# Antibody variants against ribosomal protein uS15c

Our target is small ribosomal subunit protein uS15c from Polypodiidae: MKEHKPIQEYISDKKKNTGFTASQIFYLSDRVLKLTSHLQIHTKDYSSQIGLWKLLGRRKKLLAYIYKRNTGLFRRIVKDLGLRGLKNV

We start from this antibody Fv, its heavy chain (HC) and light chain (LC) each numbered sequentially: VH: EVQLLESGGGLVQPGGSLRLSCAASGFLFGLYGMSWVRQAPGKGLEWVSSINTDGDSIYYADSVKGRFTISRDNSKNTLYLQMNSLRAEDTAVYYCARSTNASPGYVGGFGVWGQGTTVTVSS VL: QAVLTQPASLSASPGASASLTCTLRSGLKVGDNNIYWYQQKPGSPPQYLLRYGSYSIKQQGSGVPSRFSGSKDASANAGILLISGLQSEDEADYYCMIQHSDTDVFGGGTKLTVL

Predicted complex (target, then binder):
Amino acid sequence: MKEHKPIQEYISDKKKNTGFTASQIFYLSDRVLKLTSHLQIHTKDYSSQIGLWKLLGRRKKLLAYIYKRNTGLFRRIVKDLGLRGLKNV
Amino acid sequence: EVQLLESGGGLVQPGGSLRLSCAASGFLFGLYGMSWVRQAPGKGLEWVSSINTDGDSIYYADSVKGRFTISRDNSKNTLYLQMNSLRAEDTAVYYCARSTNASPGYVGGFGVWGQGTTVTVSS
Amino acid sequence: QAVLTQPASLSASPGASASLTCTLRSGLKVGDNNIYWYQQKPGSPPQYLLRYGSYSIKQQGSGVPSRFSGSKDASANAGILLISGLQSEDEADYYCMIQHSDTDVFGGGTKLTVL
Repeated sequence: MKEHKPIQEYISDKKKNTGFTASQIFYLSDRVLKLTSHLQIHTKDYSSQIGLWKLLGRRKKLLAYIYKRNTGLFRRIVKDLGLRGLKNV
Repeated sequence: EVQLLESGGGLVQPGGSLRLSCAASGFLFGLYGMSWVRQAPGKGLEWVSSINTDGDSIYYADSVKGRFTISRDNSKNTLYLQMNSLRAEDTAVYYCARSTNASPGYVGGFGVWGQGTTVTVSS
Repeated sequence: QAVLTQPASLSASPGASASLTCTLRSGLKVGDNNIYWYQQKPGSPPQYLLRYGSYSIKQQGSGVPSRFSGSKDASANAGILLISGLQSEDEADYYCMIQHSDTDVFGGGTKLTVL
């Protein structure tokens, strides 16, 4: 049975690629949130729309990587971000 | 500026069908997960269904599985709820809700709410 | 046992603070769950107030005053919504919510009265 760790411990494990990837996912998620808020006001900012699409695509790739290497960590990350629809990556 | 406007509510007999629509404006509809949440008269909130940005991940409350179908048309900025085999306990105000965050596959939270449309199921 | 339990009512005076609890059932841990909070005034739809999580940043709803804040009480296995500097307009129903498996689950709601 996998140990039940706080997500912070998974992320701070500097010797594991999945911990580093998880930090990148949270960084990208913060940028997605900020860009989303910007686009609620500036709906015709097509440059920012393209930027948002690129960030979402990049995060999806990182999430798929985590899923393949550490499904426990994947579930913790998606739950913390409030993501639910990524059962089958 | 962000708006969700539900329509399609009404009076229907048990066993009947009804289709709800939610017109979205003021935001990039295709980047958000969408949900239906209902509230029976004098009662609390009950989540009904959610759909992700592309429609490839869909979730239902157990009370509506097999009877309700959520869908979306991103080209029309519209969310739908097809309700079949309606029962008296489905009587409620139905709210359309947008997720708190933009994300493919994200259906979390209820960051923006519509005004609701009333469904009454009565003989 | 209900997944989330909220007291049915709570009263507090203008200018005081109200602490609204959202208790998770046995088998769930508040530390592992994002707690979402919503306000609903009579005749109106609910409004998103805030989310309080474990790692992710706290997210305040658009236009929600900073006197609304969230926390968790691990010993009580509860999410907490703190409303400081109570105003008459804060009189409303308050709901908590968590993602539970493939579903979203609301608490039963707390009616806050400001006397």

None of these binders has been made or tested, so every structure and binding effect is a prediction.

## 1. HC A102T + LC D104Y

If we make HC A102T + LC D104Y, the antibody is predicted to bind far worse. In the parent sequence, our best design so far, HC A102 grazes target V32, T36, L56 and R59, while LC D104 forms a salt bridge with target R84. The variant cannot be placed reliably, so we have no new contacts to inspect. A branched threonine might crowd the helices, and tyrosine removes a complementary charge, but we cannot separate those effects. We keep neither.

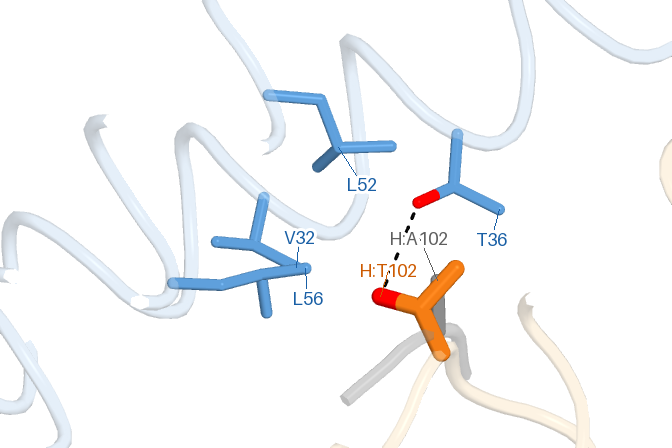
HC A102T is shown near target V32, T36, L52 and L56, with the old side chain gray, the new one orange and target residues blue. Each close-up shows one of several predicted models, with close polar atoms joined by dashes; some don't hold up in repeat predictions, and the text doesn't count them.

## 2. LC Y55F

LC Y55F is likely neutral for predicted binding. In CDR-L2, the tyrosine rests against target I7, Q8, I11 and F26, and its backbone hydrogen-bonds to D80. Phenylalanine retains only the I7 and F26 contacts, and some HC packing against target R84 and G85 also goes. The hydroxyl appears dispensable, but with nothing gained we keep tyrosine.

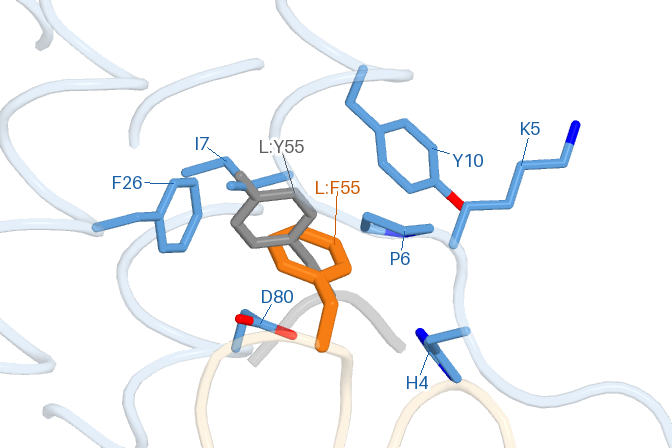
LC Y55F is shown with target residues including I7, F26 and D80.

## 3. HC G108K

The predicted consequence of HC G108K is greatly weakened binding. This CDR-H3 glycine has no consistent target contact, and the lysine variant yields no trustworthy complex, so contacts cannot explain the result. Perhaps a long, positively charged side chain is hard to accommodate here. The parent sequence stands.

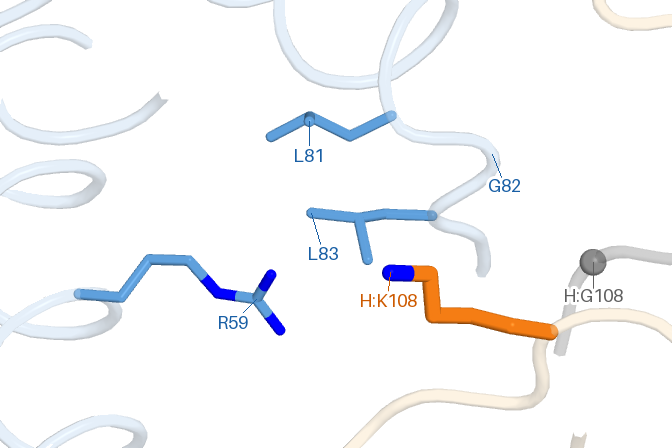
HC G108K is shown near target R59, L81, G82 and L83.

## 4. HC G108T

For HC G108T, the predicted outcome is a gain of affinity. Where glycine makes no steady contact, threonine lies against target G82, hydrogen-bonds to its backbone through both main chain and side chain, and also bonds to target R84. Nearby, HC Y106 shifts its packing to R84 and gains a backbone hydrogen bond there, although some packing against target G85 is lost.

Why might this help? A loop leaves backbone groups available for pairing, and a short hydroxyl-bearing residue can plausibly reach them without lysine's length or charge. HC G108T enters the parent sequence.

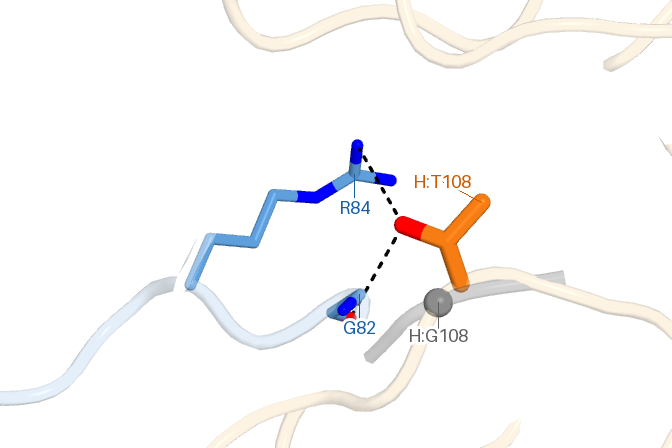
HC G108T is shown beside target G82 and R84.

## 5. HC Y106S

If we introduce HC Y106S, we expect worse binding. The CDR-H3 tyrosine leans on target R84 and pairs with its backbone, whereas serine contacts target L83 instead. HC T108 also loses both hydrogen bonds to target G82. The ring may therefore help hold the two loops in register, and new LC contacts, including a salt bridge to target R76, seem not to compensate. We retain tyrosine.

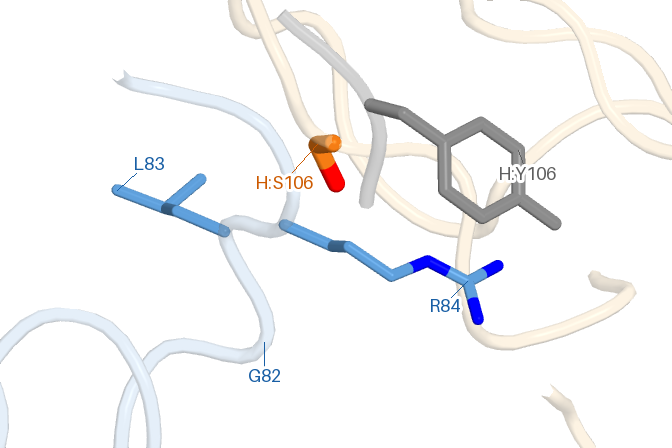
HC Y106S is shown with target G82, L83 and R84.

## 6. HC P104F

Relative to the parent sequence, HC P104F is predicted to benefit binding. Proline at this CDR-H3 position packs only against target L56, while phenylalanine spreads across W53, L56, G57 and K60 on the same helix. Target G57 has no side chain, which probably leaves room for a flat ring among its larger neighbours. Elsewhere, HC L31 gains contact with target L56 and HC N52 bonds to the backbone of target G85, while HC S103 loses its bond to target R59. We carry HC P104F forward.

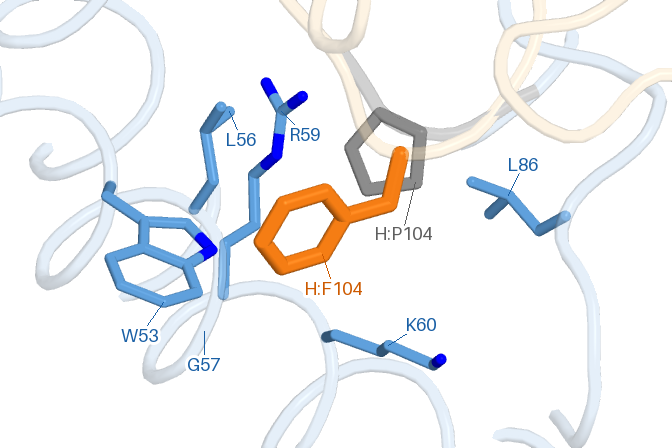
HC P104F is shown with target W53, L56, G57, R59, K60 and L86.

## 7. HC Y59G

The computed consequence of HC Y59G is weakened binding. This CDR-H2 tyrosine sits against target R84 and hydrogen-bonds to the backbone of G85; glycine merely brushes target L86. HC N52, Y106 and T108 each lose a bond to the target's backbone too, despite new contacts elsewhere. That suggests the tyrosine supports the wider grip on this loop, and we keep it.

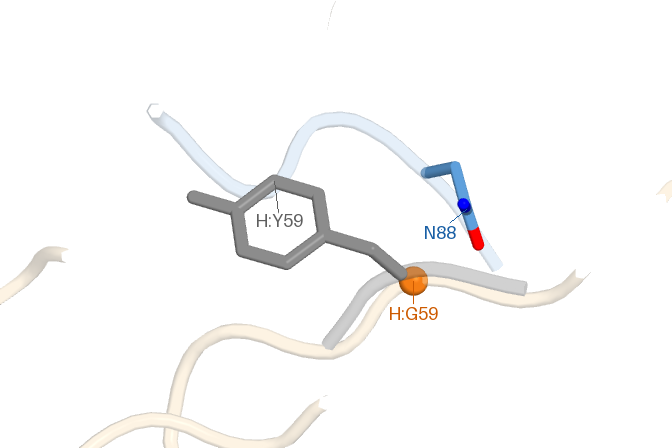
HC Y59G is shown near target N88, with the old binder laid onto the new pose.

## 8. HC G105R + LC N34Y

For HC G105R + LC N34Y, the prediction is a large loss of affinity. In the parent sequence, HC G105 in CDR-H3 skims target R84, G85 and L86, and LC N34 in CDR-L1 bonds to the backbone of target K79 and D80. No dependable pose emerges for the variant. Arginine could crowd the loop or repel target R84, and tyrosine could disrupt the asparagine's bonds. Either might be responsible, and we drop both.

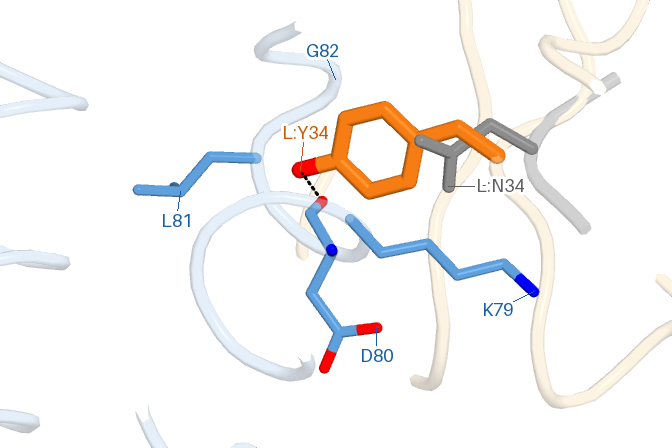
LC N34Y is shown near target K79, D80, L81 and G82.

## 9. LC Y55H

If we make LC Y55H, the antibody is expected to bind about equally well. In the current parent sequence, the tyrosine only grazes target I7 and Q8, and histidine makes no lasting contact. LC I57 picks up target D80, while HC T108 loses its bond to target R84. As with phenylalanine, the particular ring seems to matter little. Tyrosine stays.

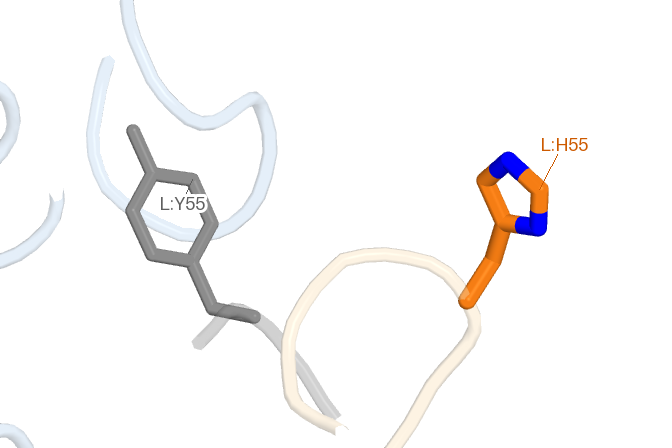
LC Y55H is shown with the old binder laid onto the new pose and no target residue close enough to draw.

## 10. HC R98T

HC R98T is likely detrimental to modelled binding. At the base of CDR-H3, arginine lightly touches target T36 and Q40, and threonine has no steady contact. LC N34 also loses its bond to the backbone of target K79. These small changes explain the result only partly; arginine may help shape CDR-H3. We leave it in place.

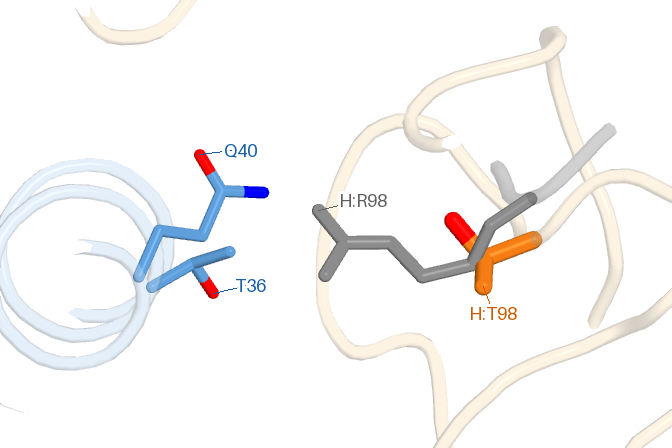
HC R98T is shown near target T36 and Q40.

## 11. HC G105A + LC Y36P

The predicted consequence of HC G105A + LC Y36P is much weaker binding. Alanine turns glycine's glancing contact into packing against target L86, while proline loses the tyrosine's light touch on target G82. Hydrogen bonds to target G85 and K79 disappear, and polar contacts with K87 and R76 appear. That exchange hardly explains so large a drop. Proline may distort the end of CDR-L1, or CDR-H3 may need glycine's flexibility. We take neither substitution.

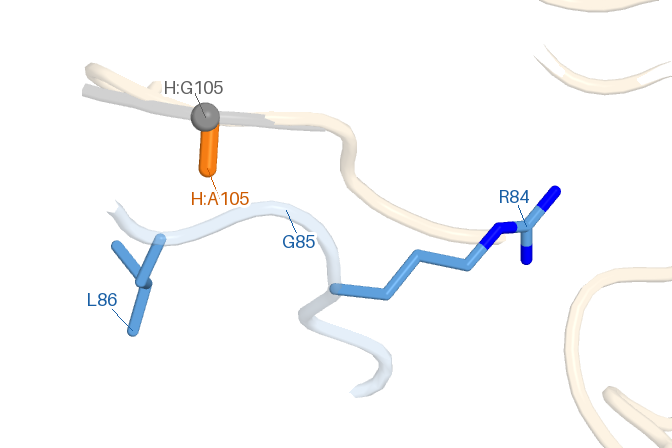
HC G105A is shown beside target R84, G85 and L86.

## 12. HC V112N + LC D102K

For HC V112N + LC D102K, predicted affinity is essentially unchanged. In CDR-H3, asparagine hydrogen-bonds to target Q40, which valine only brushes; the bond may simply replace one with water. In CDR-L3, aspartate and lysine both scarcely reach target R84, perhaps explaining why the charge reversal is tolerated. The parent sequence stays as it is.

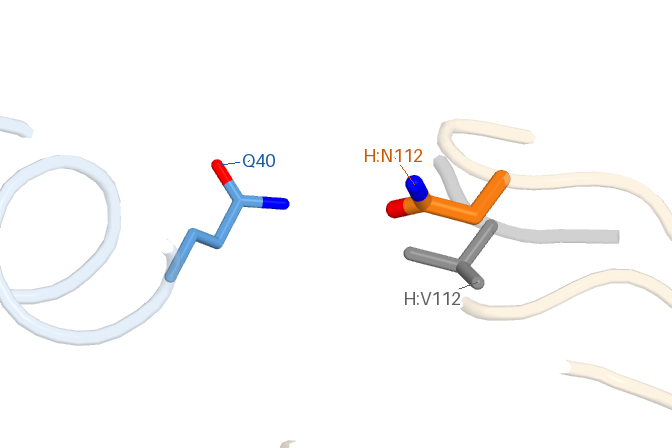
HC V112N is shown beside target Q40.

## 13. HC Y106E + LC I57R

If we combine HC Y106E + LC I57R, predicted binding is far worse. In CDR-L2, arginine replaces a faint contact with target L33 by packing against F26 and forming salt bridges with D30 and D80. But glutamate, like serine earlier, moves from target R84 to L83, and HC N52, Y59 and T108 lose hydrogen bonds to that loop. The weakened loop grip plausibly outweighs the salt bridges, though neither substitution is isolated here. We discard the pair.

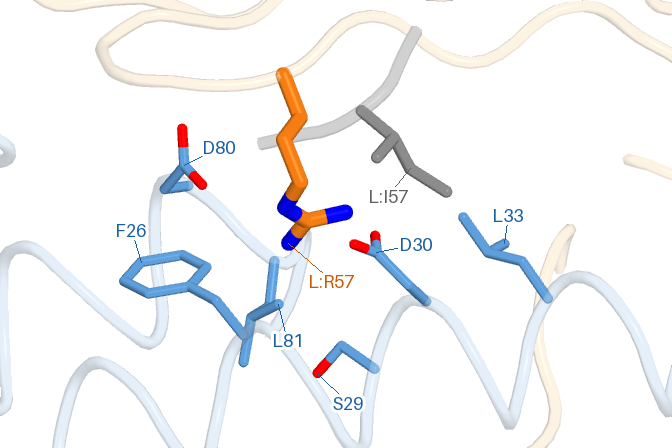
LC I57R is shown with target residues including F26, D30, L33 and D80.

## 14. HC Y32F + LC S56Y

HC Y32F + LC S56Y is predicted to be neutral for binding. In CDR-H1, phenylalanine meets target T36 just as tyrosine does. In CDR-L2, serine's contact with target F26 and bond to D80 give way to tyrosine packing against target I7. HC R98 gains a bond to target Q40, and LC Q99 loses one to target R84. The trades appear to balance, and we keep the parent sequence.

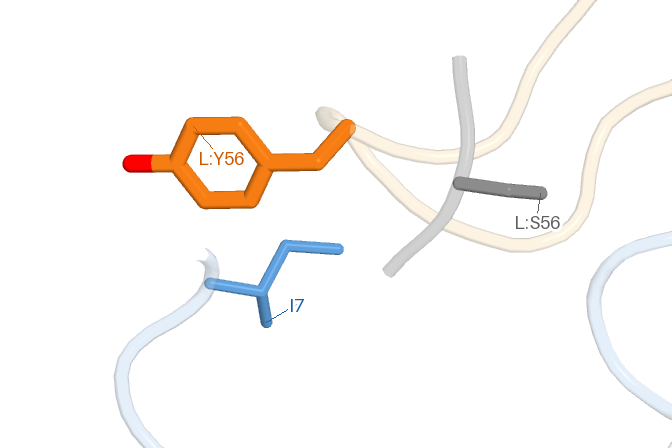
LC S56Y is shown near target I7, with the old binder laid onto the new pose.

## 15. HC N101E + LC Q99W

The computed consequence of HC N101E + LC Q99W is strengthened binding. In CDR-H3, glutamate rests against target L33 and T36, as asparagine does. In CDR-L3, glutamine touches and hydrogen-bonds to target R84 alone. Tryptophan gives up that bond but covers target K79, G82, L83 and R84, with a backbone hydrogen bond to K79. LC N33 also replaces LC D32 as a partner for target K79. The broad indole surface is an attractive explanation, but the gain belongs to the pair, and we keep both.

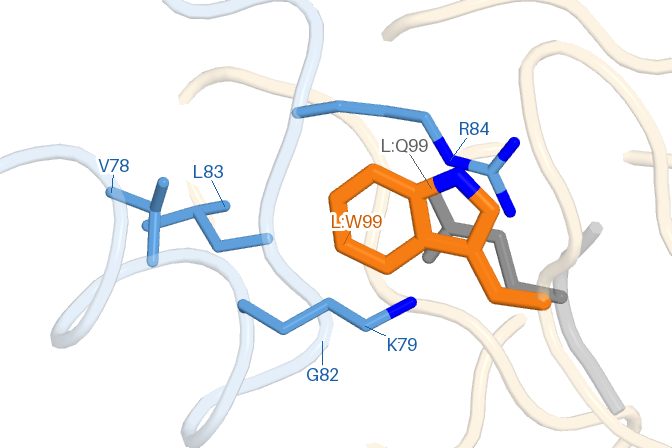
LC Q99W is shown with target V78, K79, G82, L83 and R84.

## What this target wants from a binder

The best design carries HC N101E + HC P104F + HC G108T + LC Q99W and is predicted to bind far better than the start, with a confidently modelled interface: VH: EVQLLESGGGLVQPGGSLRLSCAASGFLFGLYGMSWVRQAPGKGLEWVSSINTDGDSIYYADSVKGRFTISRDNSKNTLYLQMNSLRAEDTAVYYCARSTEASFGYVTGFGVWGQGTTVTVSS VL: QAVLTQPASLSASPGASASLTCTLRSGLKVGDNNIYWYQQKPGSPPQYLLRYGSYSIKQQGSGVPSRFSGSKDASANAGILLISGLQSEDEADYYCMIWHSDTDVFGGGTKLTVL

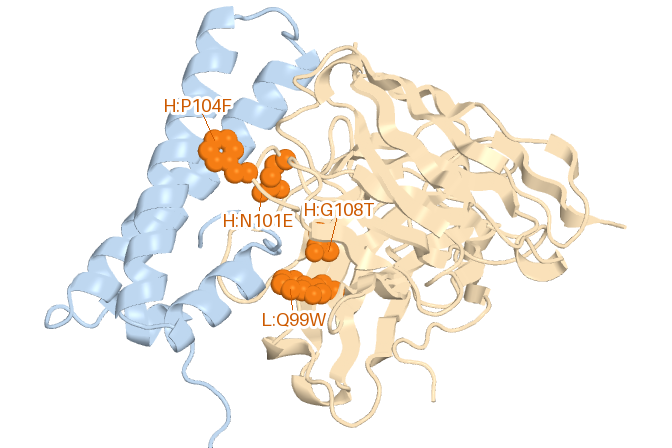
The whole final complex is shown with the target pale blue, the binder pale orange and side chains that differ from the start as orange spheres.

The predictions favor a close grip on the target loop from G82 to G85. That means a small hydrogen-bonding threonine at HC 108 and tyrosines at HC 59 and HC 106, with LC D104 retained opposite target R84. They also favor an aromatic ring at HC 104 against the target helix around W53 and L56, arginine at HC 98, and tryptophan at LC 99 together with glutamate at HC 101. LC 55 accepts several rings.

They disfavor lysine at HC 108 and trimming HC Y59 or HC Y106 to a small residue. Replacing HC A102, HC G105, LC N34, LC Y36 or LC D104 looks risky, although that evidence comes only from paired substitutions. Finally, avoid trading the loop's hydrogen bonds for salt bridges elsewhere: in these variants, that exchange accompanies weaker predicted binding.